Interviewer: Which residue stands out at this site on TatB, the bacterial preprotein translocase subunit?

Designer: An arginine on a helix, which both chains of the antibody Fv reach. Every structure and every shift in binding here comes from computation, with no measurement to confirm it.

Interviewer: The target sequence is MVTIDARGLSCPIPVLKTKQAVKNKEKDLEIISDNNASMENILKYLRAEGYNFAVTEVEDDYIIKAKG

The starting Fv is VH: EVQLVESGGGLVQPGGSLRLSCAASGFTVSNYRIHWVRQAPGKGLEWVAYIRTSKGKNSYADSVKGRFTISADTSKNTAYLQMNSLRAEDTAVYYCAREDVQNPDIGALDYWGQGTLVTVSS VL: DIQMTQSPSSLSASVGDRVTITCRASQSIFSFLAWYQQKPGKAPKLLIYSASNLQSGVPSRFSGSRSGTDFTLTISSLQPEDFATYYCQQTFPYPFTFGQGTKVEIK

Modelled complex:
Amino acid sequence: MVTIDARGLSCPIPVLKTKQAVKNKEKDLEIISDNNASMENILKYLRAEGYNFAVTEVEDDYIIKAKG
Amino acid sequence: EVQLVESGGGLVQPGGSLRLSCAASGFTVSNYRIHWVRQAPGKGLEWVAYIRTSKGKNSYADSVKGRFTISADTSKNTAYLQMNSLRAEDTAVYYCAREDVQNPDIGALDYWGQGTLVTVSS
Amino acid sequence: DIQMTQSPSSLSASVGDRVTITCRASQSIFSFLAWYQQKPGKAPKLLIYSASNLQSGVPSRFSGSRSGTDFTLTISSLQPEDFATYYCQQTFPYPFTFGQGTKVEIK
């Protein structure tokens, strides 16, 4: 499982980091996001790539766990 | 003009098999996710399966897993649903529909065929 | 699996009425919801994607909104061509699931 800490990063960097992991054929991903817009954009990309996912909110952060 | 046309529906006995076709025009099937969605007479919509040919990915609803196989022939721009071990509860109109995976903001089924009826009856 | 509970199952309305249909998700799906219209003998037609975005070619009298896990389709002034069955669909994780449908009938 690969963990991507995308907190404090501005658009489009959180999605770009996720894209790189997908290009590397990583099947199990964890992405940490600190805002709703970034989180939803990551999920839209992962959905298009065929990943399934779940999201947990921890305080003001989103923890995305995805399986490809 | 984007169009999907289903064919291959018909009457079949329980335990039998049937293959549905979804012929696409106006777009290239390998650039989209192709879904099958069914609707039993007088009932709601039930998602069945999808295929993304360019990624070699497919997925099935639990109700059909192990019995149905989705495939595609990109040279014919056509998707298929092979249905085996058919049961009475598989009786439905079967629609194919597409999802635009290159515009991930949509994430919904933007074009549908007109459907083909499958009847599973003794 | 995510269950989509749609209400009401049917309603009767007159041309010109404001119509509201509700769909509730069994867990958070954020904005990942679509609405479809289906007329008898026809395939469903996409109306709304991502909870509130109007699909191209759909009249502006249709709108979608979200409050938490509750989603609403609104027809601001019902037209004769709007008598149909409406379905919501979650577009979040697999498997995809639809609501049971809401039939809108002429009064």

Numbering is sequential along each chain. HC and LC mark the antibody's heavy and light chains, and unmarked residues are the target's. How does the Fv sit?

Designer: That arginine, R47, hydrogen bonds to LC T91 and the backbone of HC P104, while HC R33 bonds to the backbone of R47 and A48. LC F30, LC F32 and LC F92 cover a patch spanning the helix and neighboring strands, including M39, L43, F53 and V55. HC D105 pairs with K44, and HC K55 with E49. This design is the current lead until a step improves on it.

Interviewer: The first step combines HC K55S, HC D105E and LC F92Y. These would impair recognition of the target. True?

Designer: True, recognition is predicted to suffer, so the lead stays. Serine in CDR-H2 gives up the salt bridge to E49, while the longer glutamate in CDR-H3 keeps the one to K44. Tyrosine in CDR-L3 holds F53 and gains a backbone bond to R47, but leaves L43. No single mutation can be blamed.

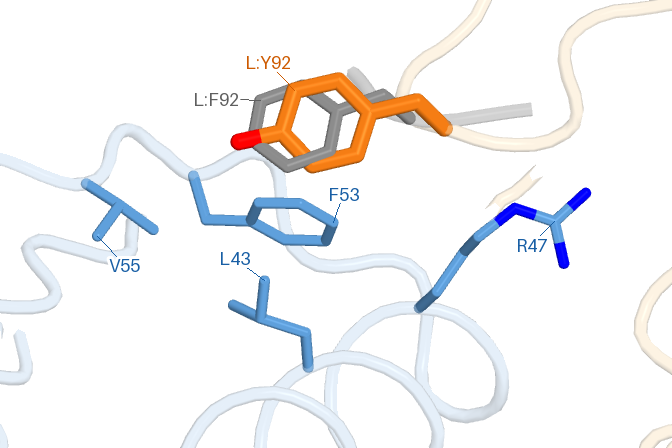
LC F92Y near L43, R47, F53 and V55, with the old side chain gray, the new one orange and target residues blue. Throughout, dashed lines are the polar contacts of just the one model drawn; the description keeps to bonds found in a majority of the models.

Interviewer: Would HC K55R with LC P93K be expected to bind less well than the current lead?

Designer: No, comparable binding is predicted, and neither is kept. Arginine retains the positive charge and the E49 salt bridge. Lysine in CDR-L3, like the proline before it, only grazes F53.

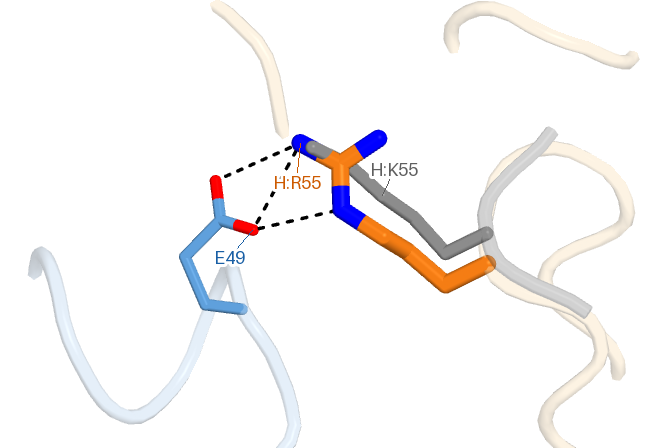
HC K55R beside E49.

Interviewer: Is predicted binding lost with LC F32Y and LC P93Q?

Designer: Yes, predicted binding falls sharply, and both are dropped. LC F32, in CDR-L1, lies against L43 and K44, where an added hydroxyl might fit poorly. But the variant has no reliable modelled pose, so contacts cannot settle the cause.

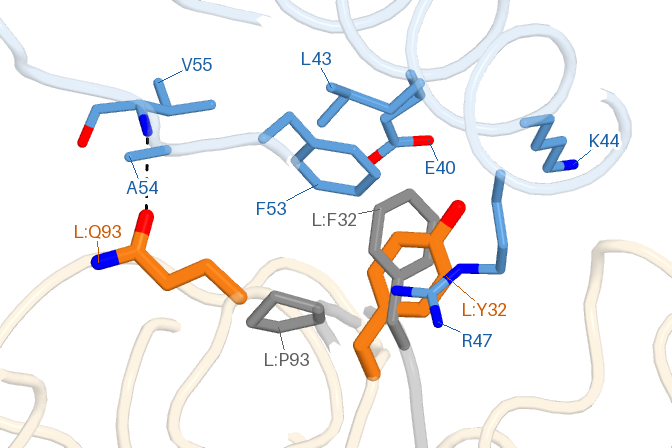
LC F32Y and LC P93Q with target residues including L43, K44 and F53.

Interviewer: LC F30Y with LC P93L would impair recognition. True?

Designer: Not true; recognition is predicted to improve, and this becomes the current lead. The tyrosine keeps M39, E40 and V55, trades L43 for Y62 and E57, and hydrogen bonds to E57. Leucine rests against F53, which proline hardly reached. A hydroxyl facing a carboxylate and a nonpolar chain facing a ring both make chemical sense, though either might supply the gain. It comes despite losing the HC D105 salt bridge.

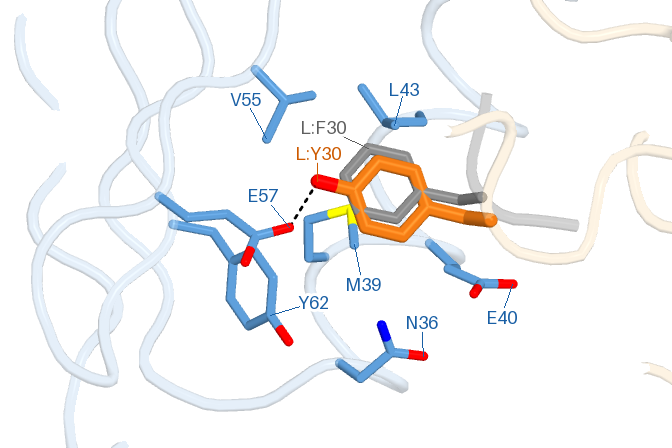
LC F30Y among target residues including M39, E40, V55, E57 and Y62.

Interviewer: Is weaker binding expected from HC R52D?

Designer: No, better binding is predicted, and it joins the lead. The CDR-H2 arginine bonds to the backbone of A48, whereas aspartate scarcely meets that residue. HC D105 regains its bridge to K44, and HC K55 shifts from pairing with E49 to lying against it. The contacts give no clear explanation; perhaps less positive charge suits a helix bearing K44 and R47.

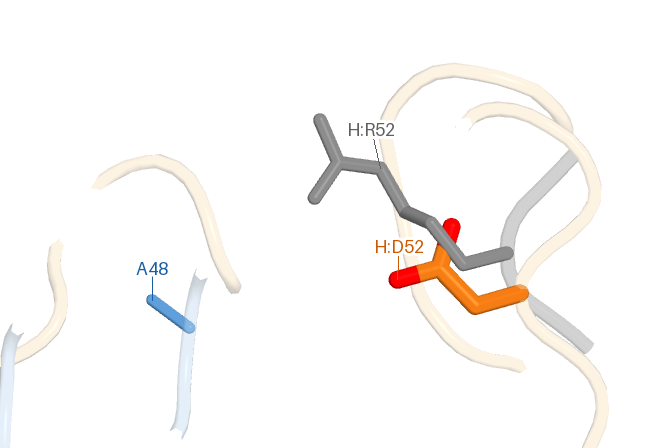
HC R52D beside A48.

Interviewer: Is modelled binding lost with LC F92Y alone?

Designer: No, it's predicted to be preserved, and the lead is unchanged. Either ring sits against F53, and the hydroxyl finds no steady partner.

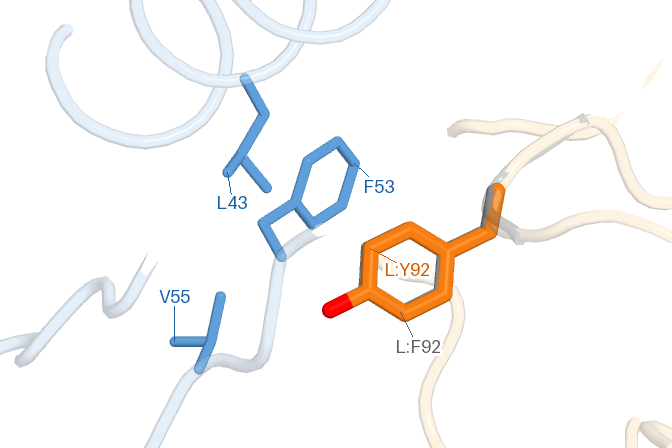
LC F92Y near L43, F53 and V55.

Interviewer: Pairing LC F92Y with HC N58T would impair recognition. True?

Designer: Not true; predicted recognition stays steady, and neither is adopted. HC position 58 makes no lasting target contact as asparagine or threonine, and the tyrosine again covers F53. The K44 salt bridge disappears without evident cost.

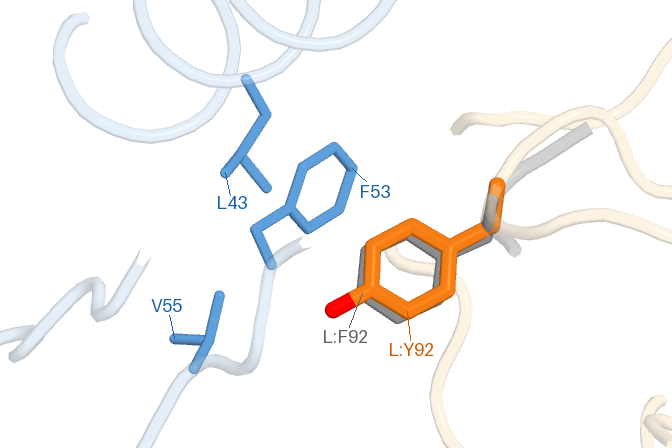
LC F92Y, from the variant also carrying HC N58T, near L43, F53 and V55.

Interviewer: Would HC G107S with LC Y30F be expected to bind less well than the current lead?

Designer: Yes, much weaker binding is predicted, so both are discarded. Phenylalanine still covers M39, E40 and V55 but cannot hydrogen bond to E57. Serine in CDR-H3 only brushes R47, as glycine does, yet the backbone bond from HC P104 to R47 is gone. The missing hydroxyl may matter, and so may disturbing the loop by replacing its glycine.

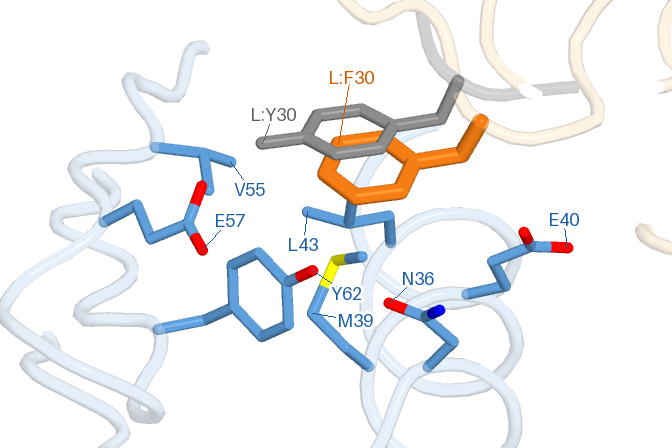
LC Y30F among target residues including M39, E40, V55, E57 and Y62.

Interviewer: Is computed binding lost with HC P104T, LC F32L and LC S50I?

Designer: Yes, it declines steeply in the prediction, and the lead stands. In the lead, the proline rests on K44 and bonds to R47 through its backbone, the phenylalanine spans E40, L43, K44 and R47, and the CDR-L2 serine skims K44. All these mutations thus alter the surface facing the helix, but no dependable pose shows which hurts.

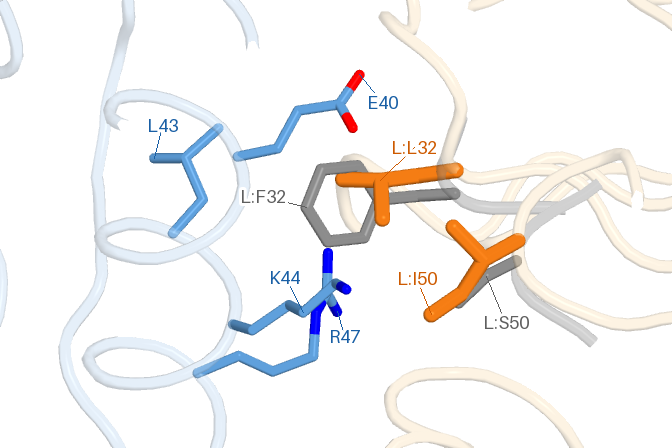
LC F32L and LC S50I near E40, L43, K44 and R47.

Interviewer: HC V101L with LC F32N would impair recognition. True?

Designer: True, severe impairment is predicted, and neither is retained. The CDR-H3 valine only just reaches A48. Small, polar asparagine seems a poor substitute for a broad ring on the helix, though that is inference, since the variant's placement is uncertain.

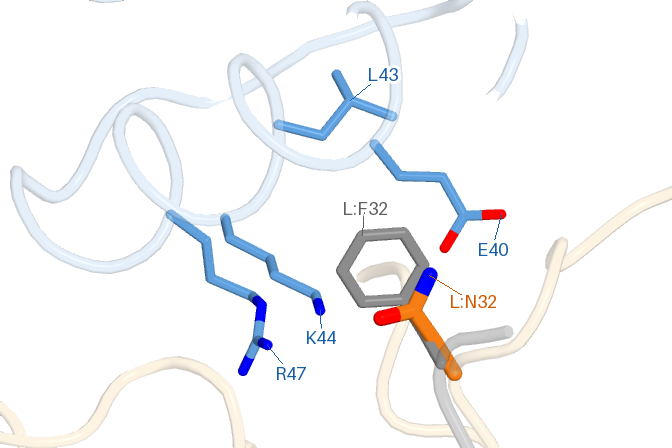
LC F32N near E40, L43, K44 and R47.

Interviewer: Is weaker binding predicted for HC K55N, LC F32N and LC T91W?

Designer: Yes, far weaker binding is expected, so the lead holds. Again there is no trustworthy pose. These mutations remove the lysine lying on E49, the ring on the helix and the threonine hydroxyl bonding to R47. Bulky tryptophan might also crowd that arginine.

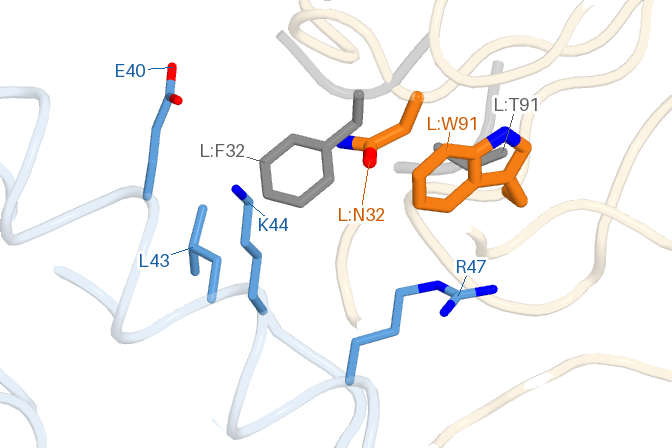
LC F32N and LC T91W near E40, L43, K44 and R47.

Interviewer: Is modelled binding lost with HC S54N, LC F92Y and LC Y94F?

Designer: No, it's predicted to be gained, and all three enter the current lead. Neither HC position 54 nor LC position 94 steadily touches the target before or after, and LC Y92 covers F53 as phenylalanine does. Since LC F92Y alone is neutral, the other mutations or the combination probably matter, but the contacts don't show how.

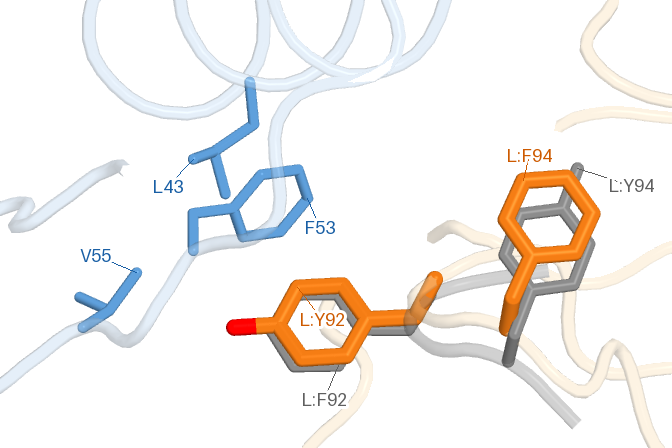
LC F92Y and LC Y94F with L43, F53 and V55.

Interviewer: HC D105N would impair recognition. True?

Designer: True, the prediction is for poorer recognition, so aspartate stays. Asparagine is similar in size but uncharged, and loses the K44 salt bridge. Hydrogen bonds from HC P104 and LC T91 to R47 go too. Because the bridge vanishes in earlier steps without evident harm, the cost may partly reflect this wider rearrangement.

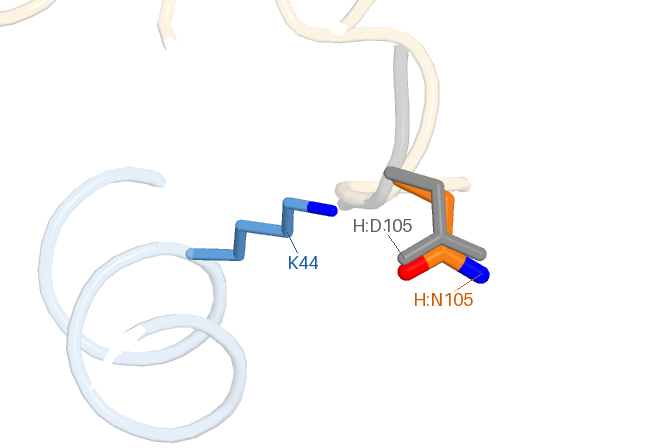
HC D105N beside K44.

Interviewer: Would the variant with HC Y50S, LC Y30H and LC Y92R be expected to bind less well than the current lead?

Designer: Yes, considerably weaker binding is predicted, and none is carried forward. Serine loses the tyrosine's faint touch on G50. Histidine contacts L43 and V55 but gives up M39, E40 and the E57 bond. Arginine lies on F53 and bonds to its backbone, while LC L93 loses its hold there. The shorter reach at LC position 30 is a plausible contributor.

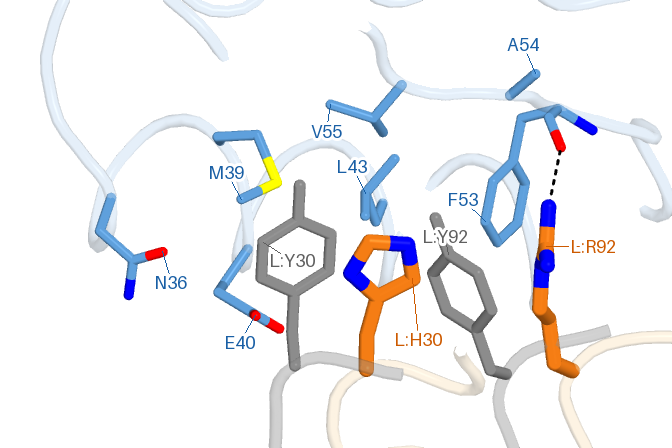
LC Y30H and LC Y92R with target residues including M39, E40, L43, F53 and V55.

Interviewer: Is computed binding lost with LC F32G?

Designer: Yes, predicted binding drops heavily, so phenylalanine remains. With no side chain, glycine abandons E40, L43 and K44. HC P104 and LC T91 also lose hydrogen bonds to R47, and LC Y92 settling onto L43 doesn't compensate. This mutation stands alone, and it suggests the ring both covers the helix and steadies its neighbors.

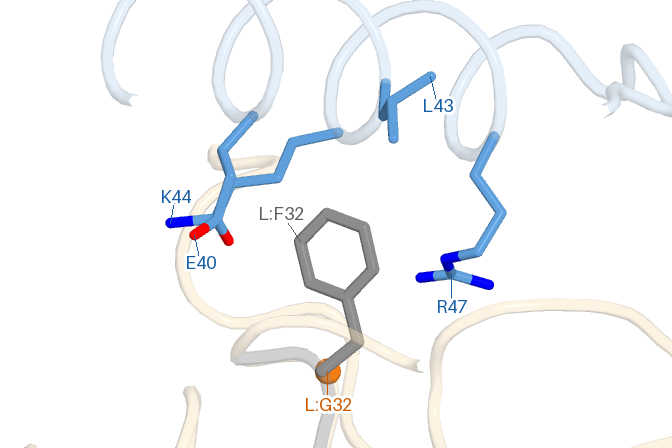
LC F32G near E40, L43, K44 and R47.

Interviewer: HC K55A, LC T91L and LC L93M would impair recognition. True?

Designer: True, a large loss is predicted, and the lead is unchanged. Alanine hardly reaches E49, and methionine leaves F53. Leucine keeps the backbone bond to R47 and leans on it, but lacks threonine's hydrogen-bonding hydroxyl. R47 gains a salt bridge with HC E99, yet loses HC P104 and LC F96 and sits near the like-charged HC R33. The cost may be shared.

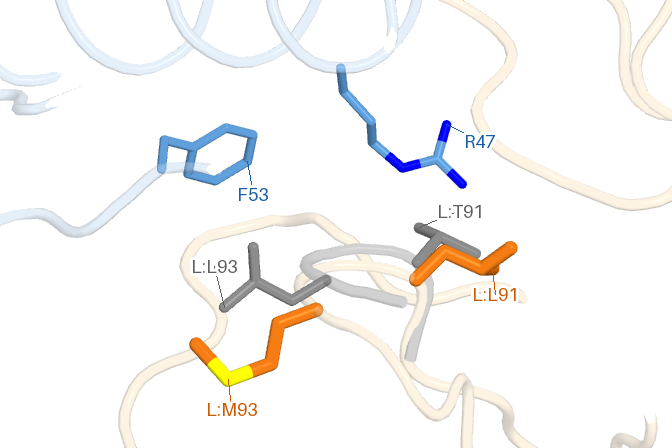
LC T91L and LC L93M near R47 and F53.

Interviewer: Which design comes out best overall?

Designer: The one carrying HC R52D, HC S54N, LC F30Y, LC F92Y, LC P93L and LC Y94F. It is predicted to bind far better than the start, with a confidently modelled interface. Its sequence is VH: EVQLVESGGGLVQPGGSLRLSCAASGFTVSNYRIHWVRQAPGKGLEWVAYIDTNKGKNSYADSVKGRFTISADTSKNTAYLQMNSLRAEDTAVYYCAREDVQNPDIGALDYWGQGTLVTVSS VL: DIQMTQSPSSLSASVGDRVTITCRASQSIYSFLAWYQQKPGKAPKLLIYSASNLQSGVPSRFSGSRSGTDFTLTISSLQPEDFATYYCQQTYLFPFTFGQGTKVEIK

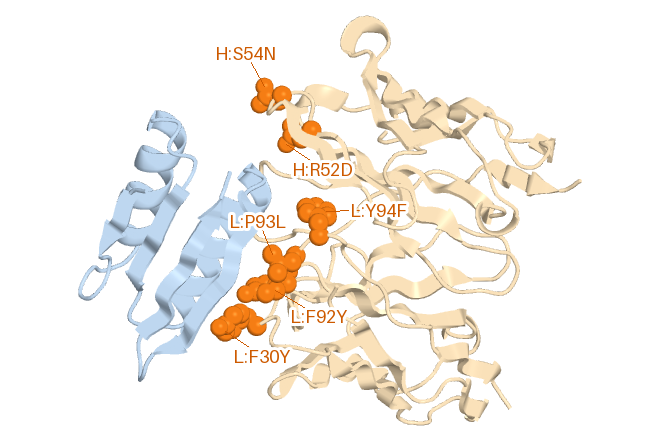
The final complex, with the target pale blue, the binder pale orange and side chains that differ from the start as orange spheres.

Interviewer: So what does this target want from a binder?

Designer: The predictions favor phenylalanine at LC 32 across E40, L43 and K44, and tyrosine at LC 30 covering M39 and V55 while bonding to E57. For F53, they favor phenylalanine or tyrosine at LC 92 beside leucine at LC 93. The leading design holds R47 with the small hydroxyl side chain of LC T91, the ring of LC F96 and backbone bonds involving HC P104 and HC R33. Aspartate is preferred to asparagine at HC 105, opposite K44, and to arginine at HC 52. Either lysine or arginine appears acceptable at HC 55, facing E49.

Above all, they argue against stripping away the LC F32 ring; every variant altering it fares much worse. Bulk at LC 91, losing the LC Y30 hydroxyl and shortening HC K55 also look unwise, though that evidence comes only from combined mutations.